The target is small ribosomal subunit protein bS6 from an unclassified Candidatus Melainabacteria.

Target sequence: MQKAPVKNLYEALIIIKPNLSDDDIEKNISQVESAIKNYGGNIVRIEEPVRRKFTHKIKSFKEGYYISFLFNAPPESPNTLKRTLIISDDVLRHVVLRREN

Starting antibody Fv, numbered sequentially along each chain: VH: EVQLQQSGAELARPGASVKLSCKASGYTFTYHSMQWVKQRPGQGLEWIGAISPINGDTRYIQNFKGKATLTADKSSSTAYMQLSSLASEDSAVYYCARQPSRPGGKIDGYWGQGTSVTVSS VL: DIVMTQSPASLSMAIGEKVTIRCITSTDVNYLINWYQQKPGEPPKLLISETTKRAPGVPSRFSSSGYGTDFVFTIENMLSEDVADYYCLQIYYETDTFGGGTKLEIK

Modelled complex:
Amino acid sequence: MQKAPVKNLYEALIIIKPNLSDDDIEKNISQVESAIKNYGGNIVRIEEPVRRKFTHKIKSFKEGYYISFLFNAPPESPNTLKRTLIISDDVLRHVVLRREN
Amino acid sequence: EVQLQQSGAELARPGASVKLSCKASGYTFTYHSMQWVKQRPGQGLEWIGAISPINGDTRYIQNFKGKATLTADKSSSTAYMQLSSLASEDSAVYYCARQPSRPGGKIDGYWGQGTSVTVSS
Amino acid sequence: DIVMTQSPASLSMAIGEKVTIRCITSTDVNYLINWYQQKPGEPPKLLISETTKRAPGVPSRFSSSGYGTDFVFTIENMLSEDVADYYCLQIYYETDTFGGGTKLEIK
């Protein structure tokens, strides 16, 4: 029997390099969006990038842009998304969490 | 201060097209989806579709596929909705609205003032 | 397509009474329901985002709860200024859907 895929609600928090142009920030957002959609997800909302200082340096940077993505996707999507983010030159850190009420 | 300024009232003949505009100010246009909502006189709210200005991706409720076309111009911070093949049932007020921000910081919901479209023979 | 059933369609309440409006979805929308108020001649105003988060300046007498498919919006102690139309909106899926609305009047 075929059943519709279960989708869960996730939040991805991405930290990207602070020395990016506005166009490069937009490219990074678009790449994350595309990755989520390619793995069967939809975006619910994306938060405006916020520039913040780190307590400790991350890959030689003292600060970065924090960007949050709220999306729903199949259960395997967080791992696939994490793999895509690990190989991105601009991404300093990422966290993908399941949102439950 | 966030503002969404919509274009003026439209009077059109059946079968024509109109293009409505929604100019945004007071925030970074590309970081927020813009949605469009229809309301006929004395009727409820009807969600039409949304556009992600960063890449131009659109989504439409089934009833408006082929009726509405959403576009966005990053350089002018303006979203557009074109309504085609106008008929009397397209006579309504049309709103643009920015989707609310993440609740973790600031909860907001910004709406344009609405644009009246009247289709008459 | 997701169906949003909002009830009642109209409601007359006395000042100080509790208002209850329900929104039932045909499929699971998690906690992703927004609530809007609309007064005549005005655009809608966001009251509550994502079921529980009141928008800035919205009084605490407005609240909402629910999860999955069954959602409740409440006004404690109705005031004359609360006369308006009220709408739920699901924001979980790729496309959003409004409920049919509830007209709230003074008894």
């Amino acid at each position: 029997m075929q059943k519709a895929p279960v989708k869960n609600l996730y939040e991805a928090l991405i930290i990207i390099k602070p020395n990016l142009s506005d166009d490069d920030i937009e490219k990074n957002i678009s790449q994350v969006e595309s990755a989520i959609k390619n793995y069967g997800g939809n975006i619910v909302r994306i938060e405006e990038p916020v520039r913040r200082k780190f307590t400790h340096k991350i890959k030689s940077f003292k600060e970065g842009y924090y960007i949050s993505f709220l999306f729903n996707a199949p259960p395997e999507s967080p791992n696939t998304l994490k793999r895509t983010l690990i190989i991105s030159d601009d991404v300093l850190r990422h966290v993908v969490l399941r949102r439950e009420n | 201060e966030v503002q969404l300024q919509q274009s003026g009232a439209e009077l059109a003949r059946p079968g024509a097209s109109v293009k409505l505009s929604c100019k945004a100010s007071g925030y970074t246009f590309t970081y927020h989806s813009m949605q469009w909502v229809k309301q006929r006189p004395g009727q409820g709210l009807e969600w039409i579709g949304a556009i992600s200005p960063i890449n131009g991706d659109t989504r439409y409720i089934q009833n408006f596929k082929g009726k509405a076309t959403l576009t966005a111009d990053k350089s002018s911070s303006t979203a557009y909705m074109q309504l085609s093949s106008l008929a009397s049932e397209d006579s309504a007020v049309y709103y643009c609205a920015r989707q609310p921000s993440r609740p973790g910081g600031k909860i907001d919901g910004y709406w344009g003032q609405g644009t009246s479209v009247t289709v008459s023979s | 397509d997701i169906v949003m059933t909002q009830s009642p369609a109209s409601l007359s309440m006395a000042i100080g009474e509790k208002v209850t409006i329900r929104c039932i979805t045909s499929t699971d929308v998690n906690y992703l329901i927004n609530w809007y108020q609309q007064k005549p001649g005005e655009p809608p105003k966001l009251l509550i985002s994502e079921t529980t988060k009141r928008a800035p300046g919205v009084p605490s007498r407005f609240s909402s709860s629910g999860y999955g498919t069954d959602f409740v919006f409440t006004i404690e102690n109705m005031l004359s200024e609360d006369v308006a139309d009220y709408y739920c909106l699901q924001i979980y899926y790729e496309t959003d859907t409004f409920g049919g609305g509830t007209k709230l009047e003074i008894k």

Every structure and outcome here comes from computation, and none has been measured.

## Round 1

The variant with light L32→P (CDR-L1) and light I91→F (CDR-L3) is predicted to bind less tightly than the starting design. Light L32 rests against target L9 and V44, whereas proline finds no steady partner. In a different pose, light F91 brushes target K37 instead of V44. Losing the hydrophobic contact probably hurts, though either mutation could be responsible.

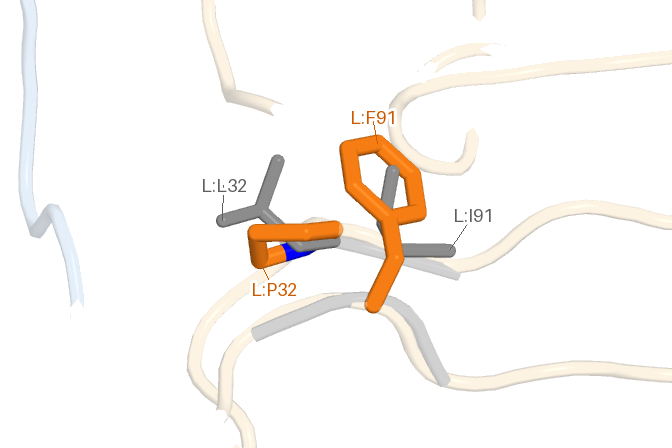
Light L32→P and I91→F, with the old binder overlaid on the new pose: old side chains are gray, new ones orange, and target residues blue, though none is near enough here. The close-ups each come from a single predicted structure, whose polar contacts are dashed; some don't hold up in repeat predictions, and the text doesn't count them.

## Round 2

With heavy P103→R in CDR-H3, the binder is expected to grip the target better, and this becomes the working design. The proline grazes target E47, the arginine makes no steady contact, and light K53 now sits near the like-charged target R45. These contacts do not explain the gain.

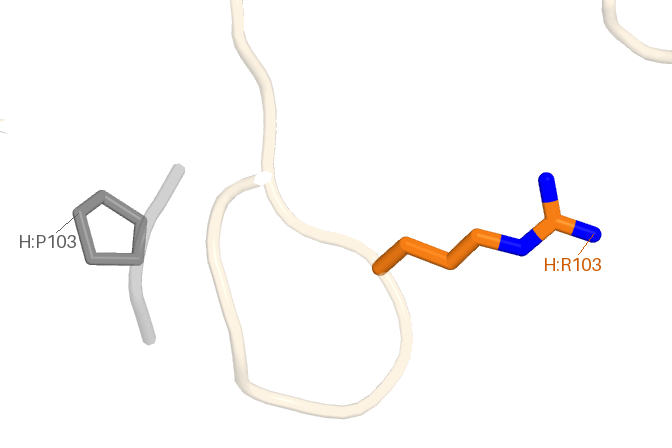
Heavy P103→R, with the old binder overlaid on the new pose and no target residue in range.

## Round 3

Together, light N30→L and L32→N in CDR-L1 strongly disfavor predicted binding. Light N30 skims target L9, R99 and N101, while light L32 lies against L9 and V44. The variant cannot be placed reliably, so its contacts are unknown. I suspect a polar amide suits that hydrophobic patch poorly, but the mutations are not separated.

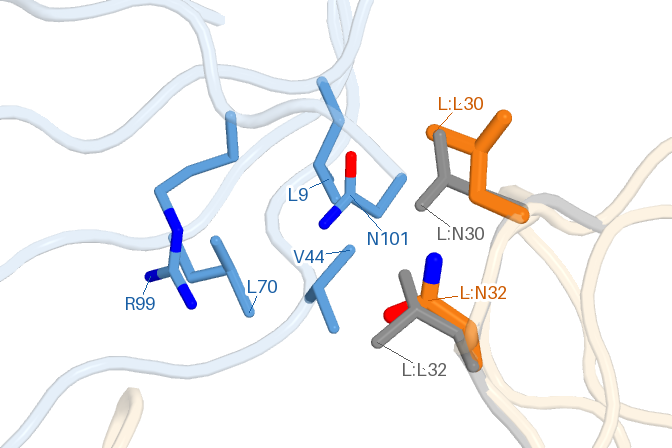
Light N30→L and L32→N, overlaid on the earlier pose beside target L9, V44, L70, R99 and N101.

## Round 4

The variant carrying heavy R102→V (CDR-H3) and light D96→N (CDR-L3) is modelled to bind more strongly, and both mutations join the working design. Heavy R102 forms a salt bridge with target E47 but lies close to the positive R45. Valine nestles against R45 instead and holds E47 by a backbone hydrogen bond. Relief of repulsion is plausible, yet light 96, despite having no steady contact before or after, may contribute too.

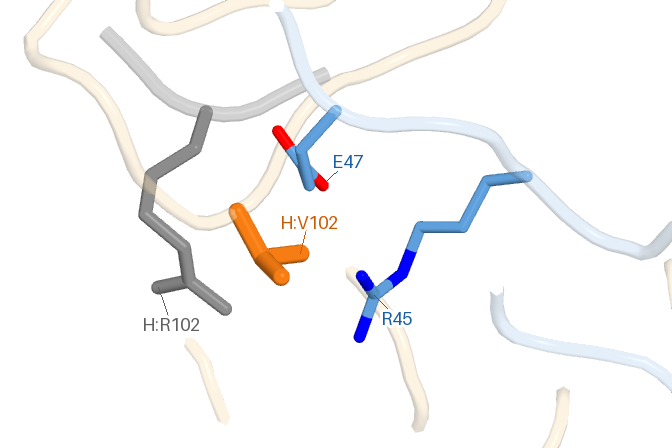
Heavy R102→V beside target R45 and E47.

## Round 5

When heavy S101→R is applied in CDR-H3, predicted binding weakens sharply. The serine hydrogen-bonds to target E47, while arginine only grazes E47 and E48. Opposite charge looks attractive here, but the position seems to need a short donor that reaches its partner at the right angle.

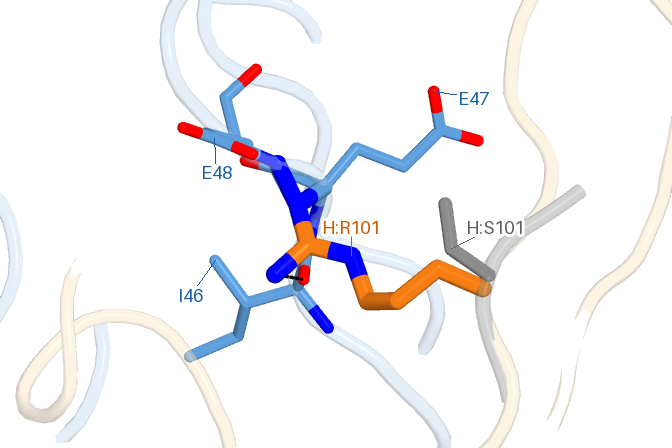
Heavy S101→R beside target I46, E47 and E48.

## Round 6

With heavy I54→M in CDR-H2, computed affinity stays about where it was, so isoleucine remains. Both side chains lean on E26 and I29 of a target helix, although heavy T30 stops packing against E26 in the variant. Either hydrophobic shape appears to cover this surface adequately.

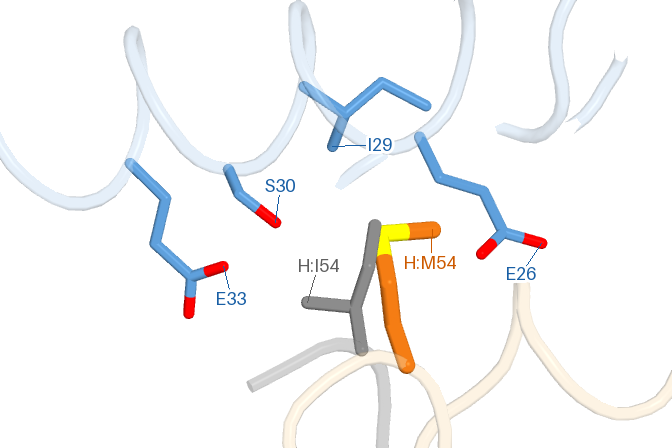
Heavy I54→M beside target E26, I29, S30 and E33.

## Round 7

The light Y92→L variant, altered in CDR-L3, is predicted to bind more tightly and becomes the working design. Both residues sit against target N72, but the backbone hydrogen bond moves from target N72 to N42. The smaller side chain may let the loop settle more comfortably against these strands.

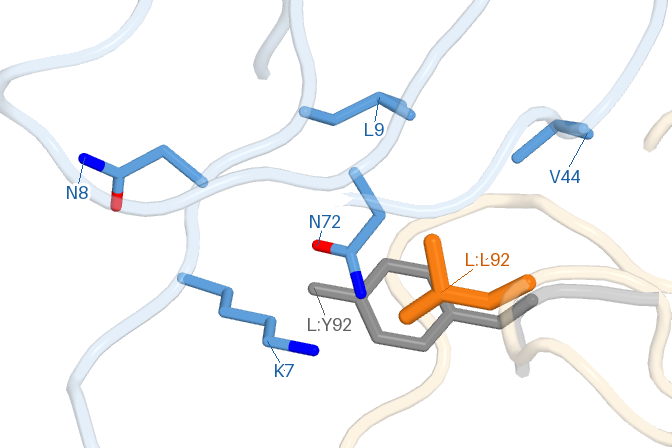
Light Y92→L beside target K7, N8, L9, V44 and N72.

## Round 8

With heavy P100→R in CDR-H3, the modelled grip is far worse. Proline lightly touches target R45, whereas arginine brushes E47 and E48 in a shifted pose. Heavy T30 loses its packing against target E26, and heavy Y31 leaves I29 and E48. New contacts, including heavy Y31 with target D22 and heavy V102 with I29 and I46, do not compensate. A long cation may be unwelcome beside target R45.

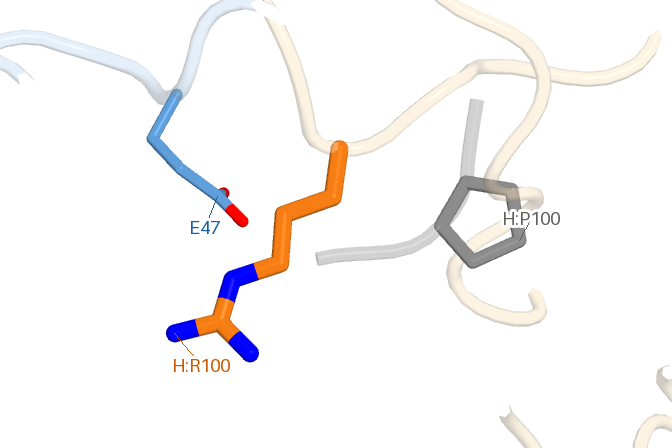
Heavy P100→R near target E47, with the old binder overlaid on the new pose.

## Round 9

At the same position, heavy P100→I is roughly neutral for predicted binding, and proline stays. Isoleucine skims target R45 just as proline does. Elsewhere, heavy R103, which lies against target E47 in the working design, loses that packing, and heavy R59 and light K53 approach positive target residues. The proline ring seems dispensable, which points to charge or length as arginine's problem.

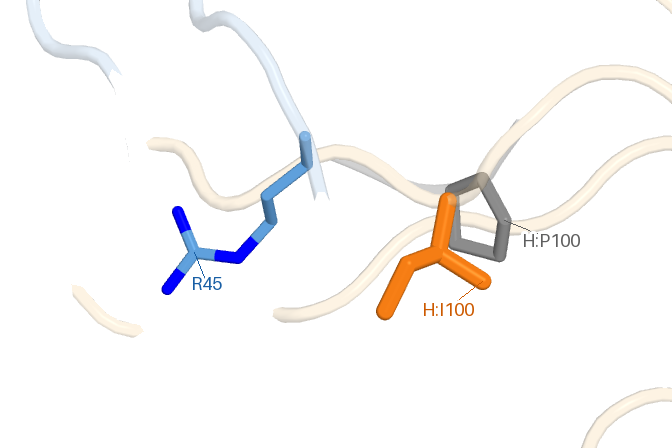
Heavy P100→I beside target R45.

## Round 10

The variant with heavy N55→K (CDR-H2) and light Y93→N (CDR-L3) is expected to bind less strongly. Heavy 55 trades faint contact with target S30 and E33 for packing against E26, while light 93 stays marginal near target N42. The pose shifts, pulling heavy T30 off target E26 and heavy Y31 off I29. Losing that hold on the helix may be the cost, but neither mutation can be singled out.

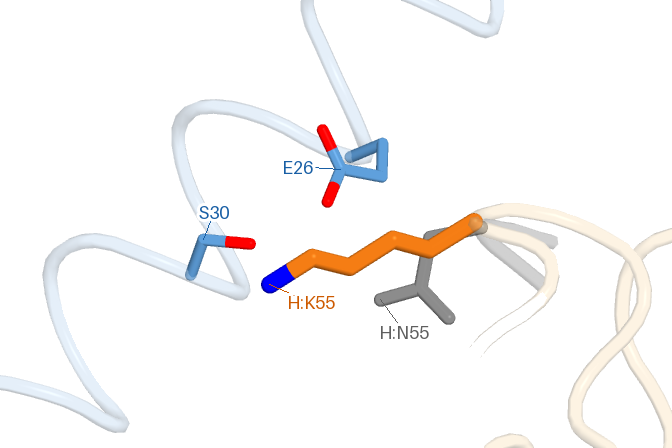
Heavy N55→K near target E26 and S30, with the old binder overlaid on the new pose.

## Round 11

When heavy Y31→A is applied in CDR-H1, binding is predicted to weaken. The tyrosine spans target I29, E48 and P49, linking the helix to a neighboring loop, while alanine hardly reaches I46 and E48. A new backbone hydrogen bond from heavy T28 to target E48 apparently cannot replace the ring's broad surface.

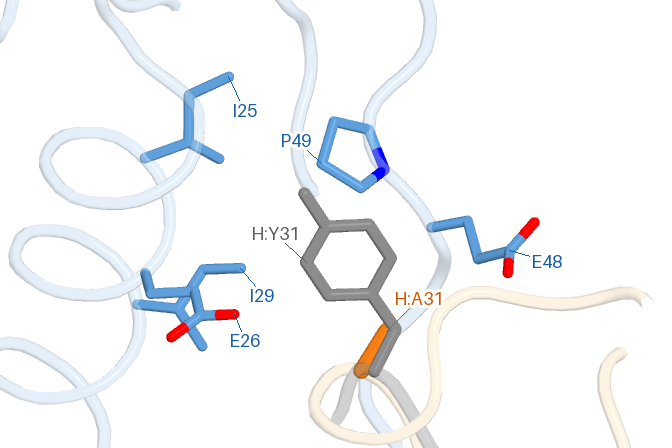
Heavy Y31→A beside target I25, E26, I29, E48 and P49.

## Round 12

With heavy I107→V in CDR-H3, computed affinity is essentially unchanged, and the mutation is not kept. Neither residue steadily contacts the target, so trimming one methyl group probably matters little.

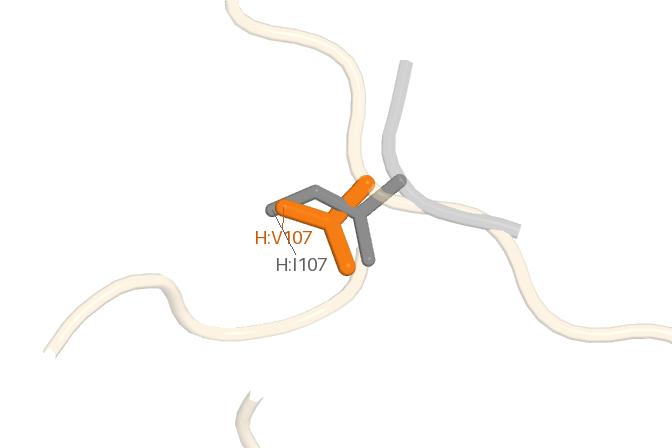
Heavy I107→V, with no target residue in range.

## Round 13

The variant combining heavy R103→T and light I91→D is predicted to bind far less tightly. Heavy R103, though near the positive target R52, stretches along E47 and V50 and bonds to E47 through its backbone. Threonine pairs with target I46 instead, and the shifted pose separates heavy T30 from target E26 and heavy Y31 from I29. Light D91 only grazes target V44 and R45. The lost reach and the new charge beside a hydrophobic residue could both contribute.

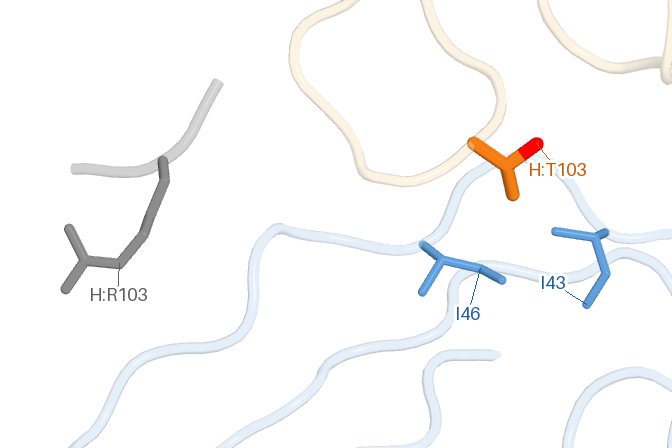
Heavy R103→T near target I43 and I46, with the old binder overlaid on the new pose.

## Round 14

With light I91→V alone, the binder is modelled to grip the target worse. Both residues only brush target V44, but heavy S101 and V102 lose their hydrogen bonds to target E47, and heavy R103 no longer rests on it. The isoleucine may help position CDR-H3, which would fit the setbacks in the paired rounds that replace it with phenylalanine or aspartate.

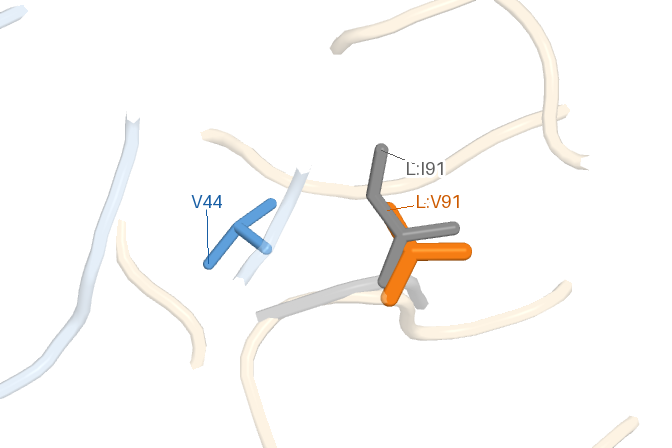
Light I91→V beside target V44.

## Round 15

Applied to the working design, heavy Y31→R disfavors predicted binding. Arginine forms salt bridges with target D22 and E48 and stays against P49, but gives up I29. Heavy S101 also loses its bond to target E47, and heavy Q99 its packing against R45. Taken with the alanine result, this suggests that the ring's coverage is worth more than added charge pairs.

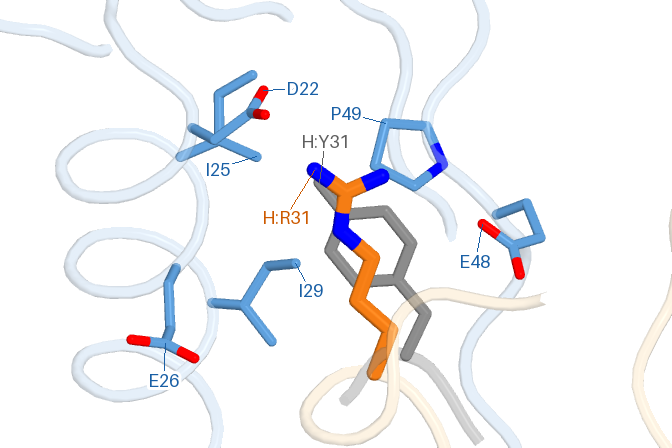
Heavy Y31→R beside target D22, I25, E26, I29, E48 and P49.

## What the target wants

The best design is the one from round 7, carrying heavy R102→V and P103→R with light Y92→L and D96→N. It is predicted to bind far better than the start, with a confidently modelled interface.

Final sequence: VH: EVQLQQSGAELARPGASVKLSCKASGYTFTYHSMQWVKQRPGQGLEWIGAISPINGDTRYIQNFKGKATLTADKSSSTAYMQLSSLASEDSAVYYCARQPSVRGGKIDGYWGQGTSVTVSS VL: DIVMTQSPASLSMAIGEKVTIRCITSTDVNYLINWYQQKPGEPPKLLISETTKRAPGVPSRFSSSGYGTDFVFTIENMLSEDVADYYCLQILYETNTFGGGTKLEIK

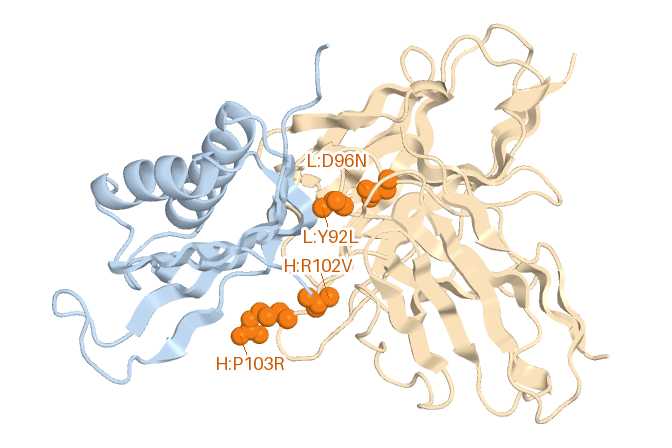
The final complex, with the target pale blue, the binder pale orange, and side chains that differ from the start as orange spheres.

Along the target helix, the predictions favor a hydrogen bond from heavy T30 to E26, a hydrophobic residue at heavy 54 against E26 and I29, and tyrosine at heavy 31 spanning I29, E48 and P49. Heavy S52 and D57 add polar links to target E33 and K37.

Around target R45 and E47, they favor a compact, uncharged residue at heavy 100, serine at 101, valine at 102 and arginine at 103. Hydrogen bonds from this loop hold target E47, while light E50 supplies the countercharge for target R45.

On the light chain, they favor keeping L32 against target L9, V44 and L70, and Y31 against target L9 and R99. Isoleucine is preferred at light 91 and leucine at 92, beside target N42 and N72.

The predictions argue against arginine at heavy 31, 100 or 101 despite the acidic residues nearby, and against shrinking heavy Y31 or light I91. Replacing light L32 with proline or a polar residue also looks risky, though that evidence comes only from paired mutations.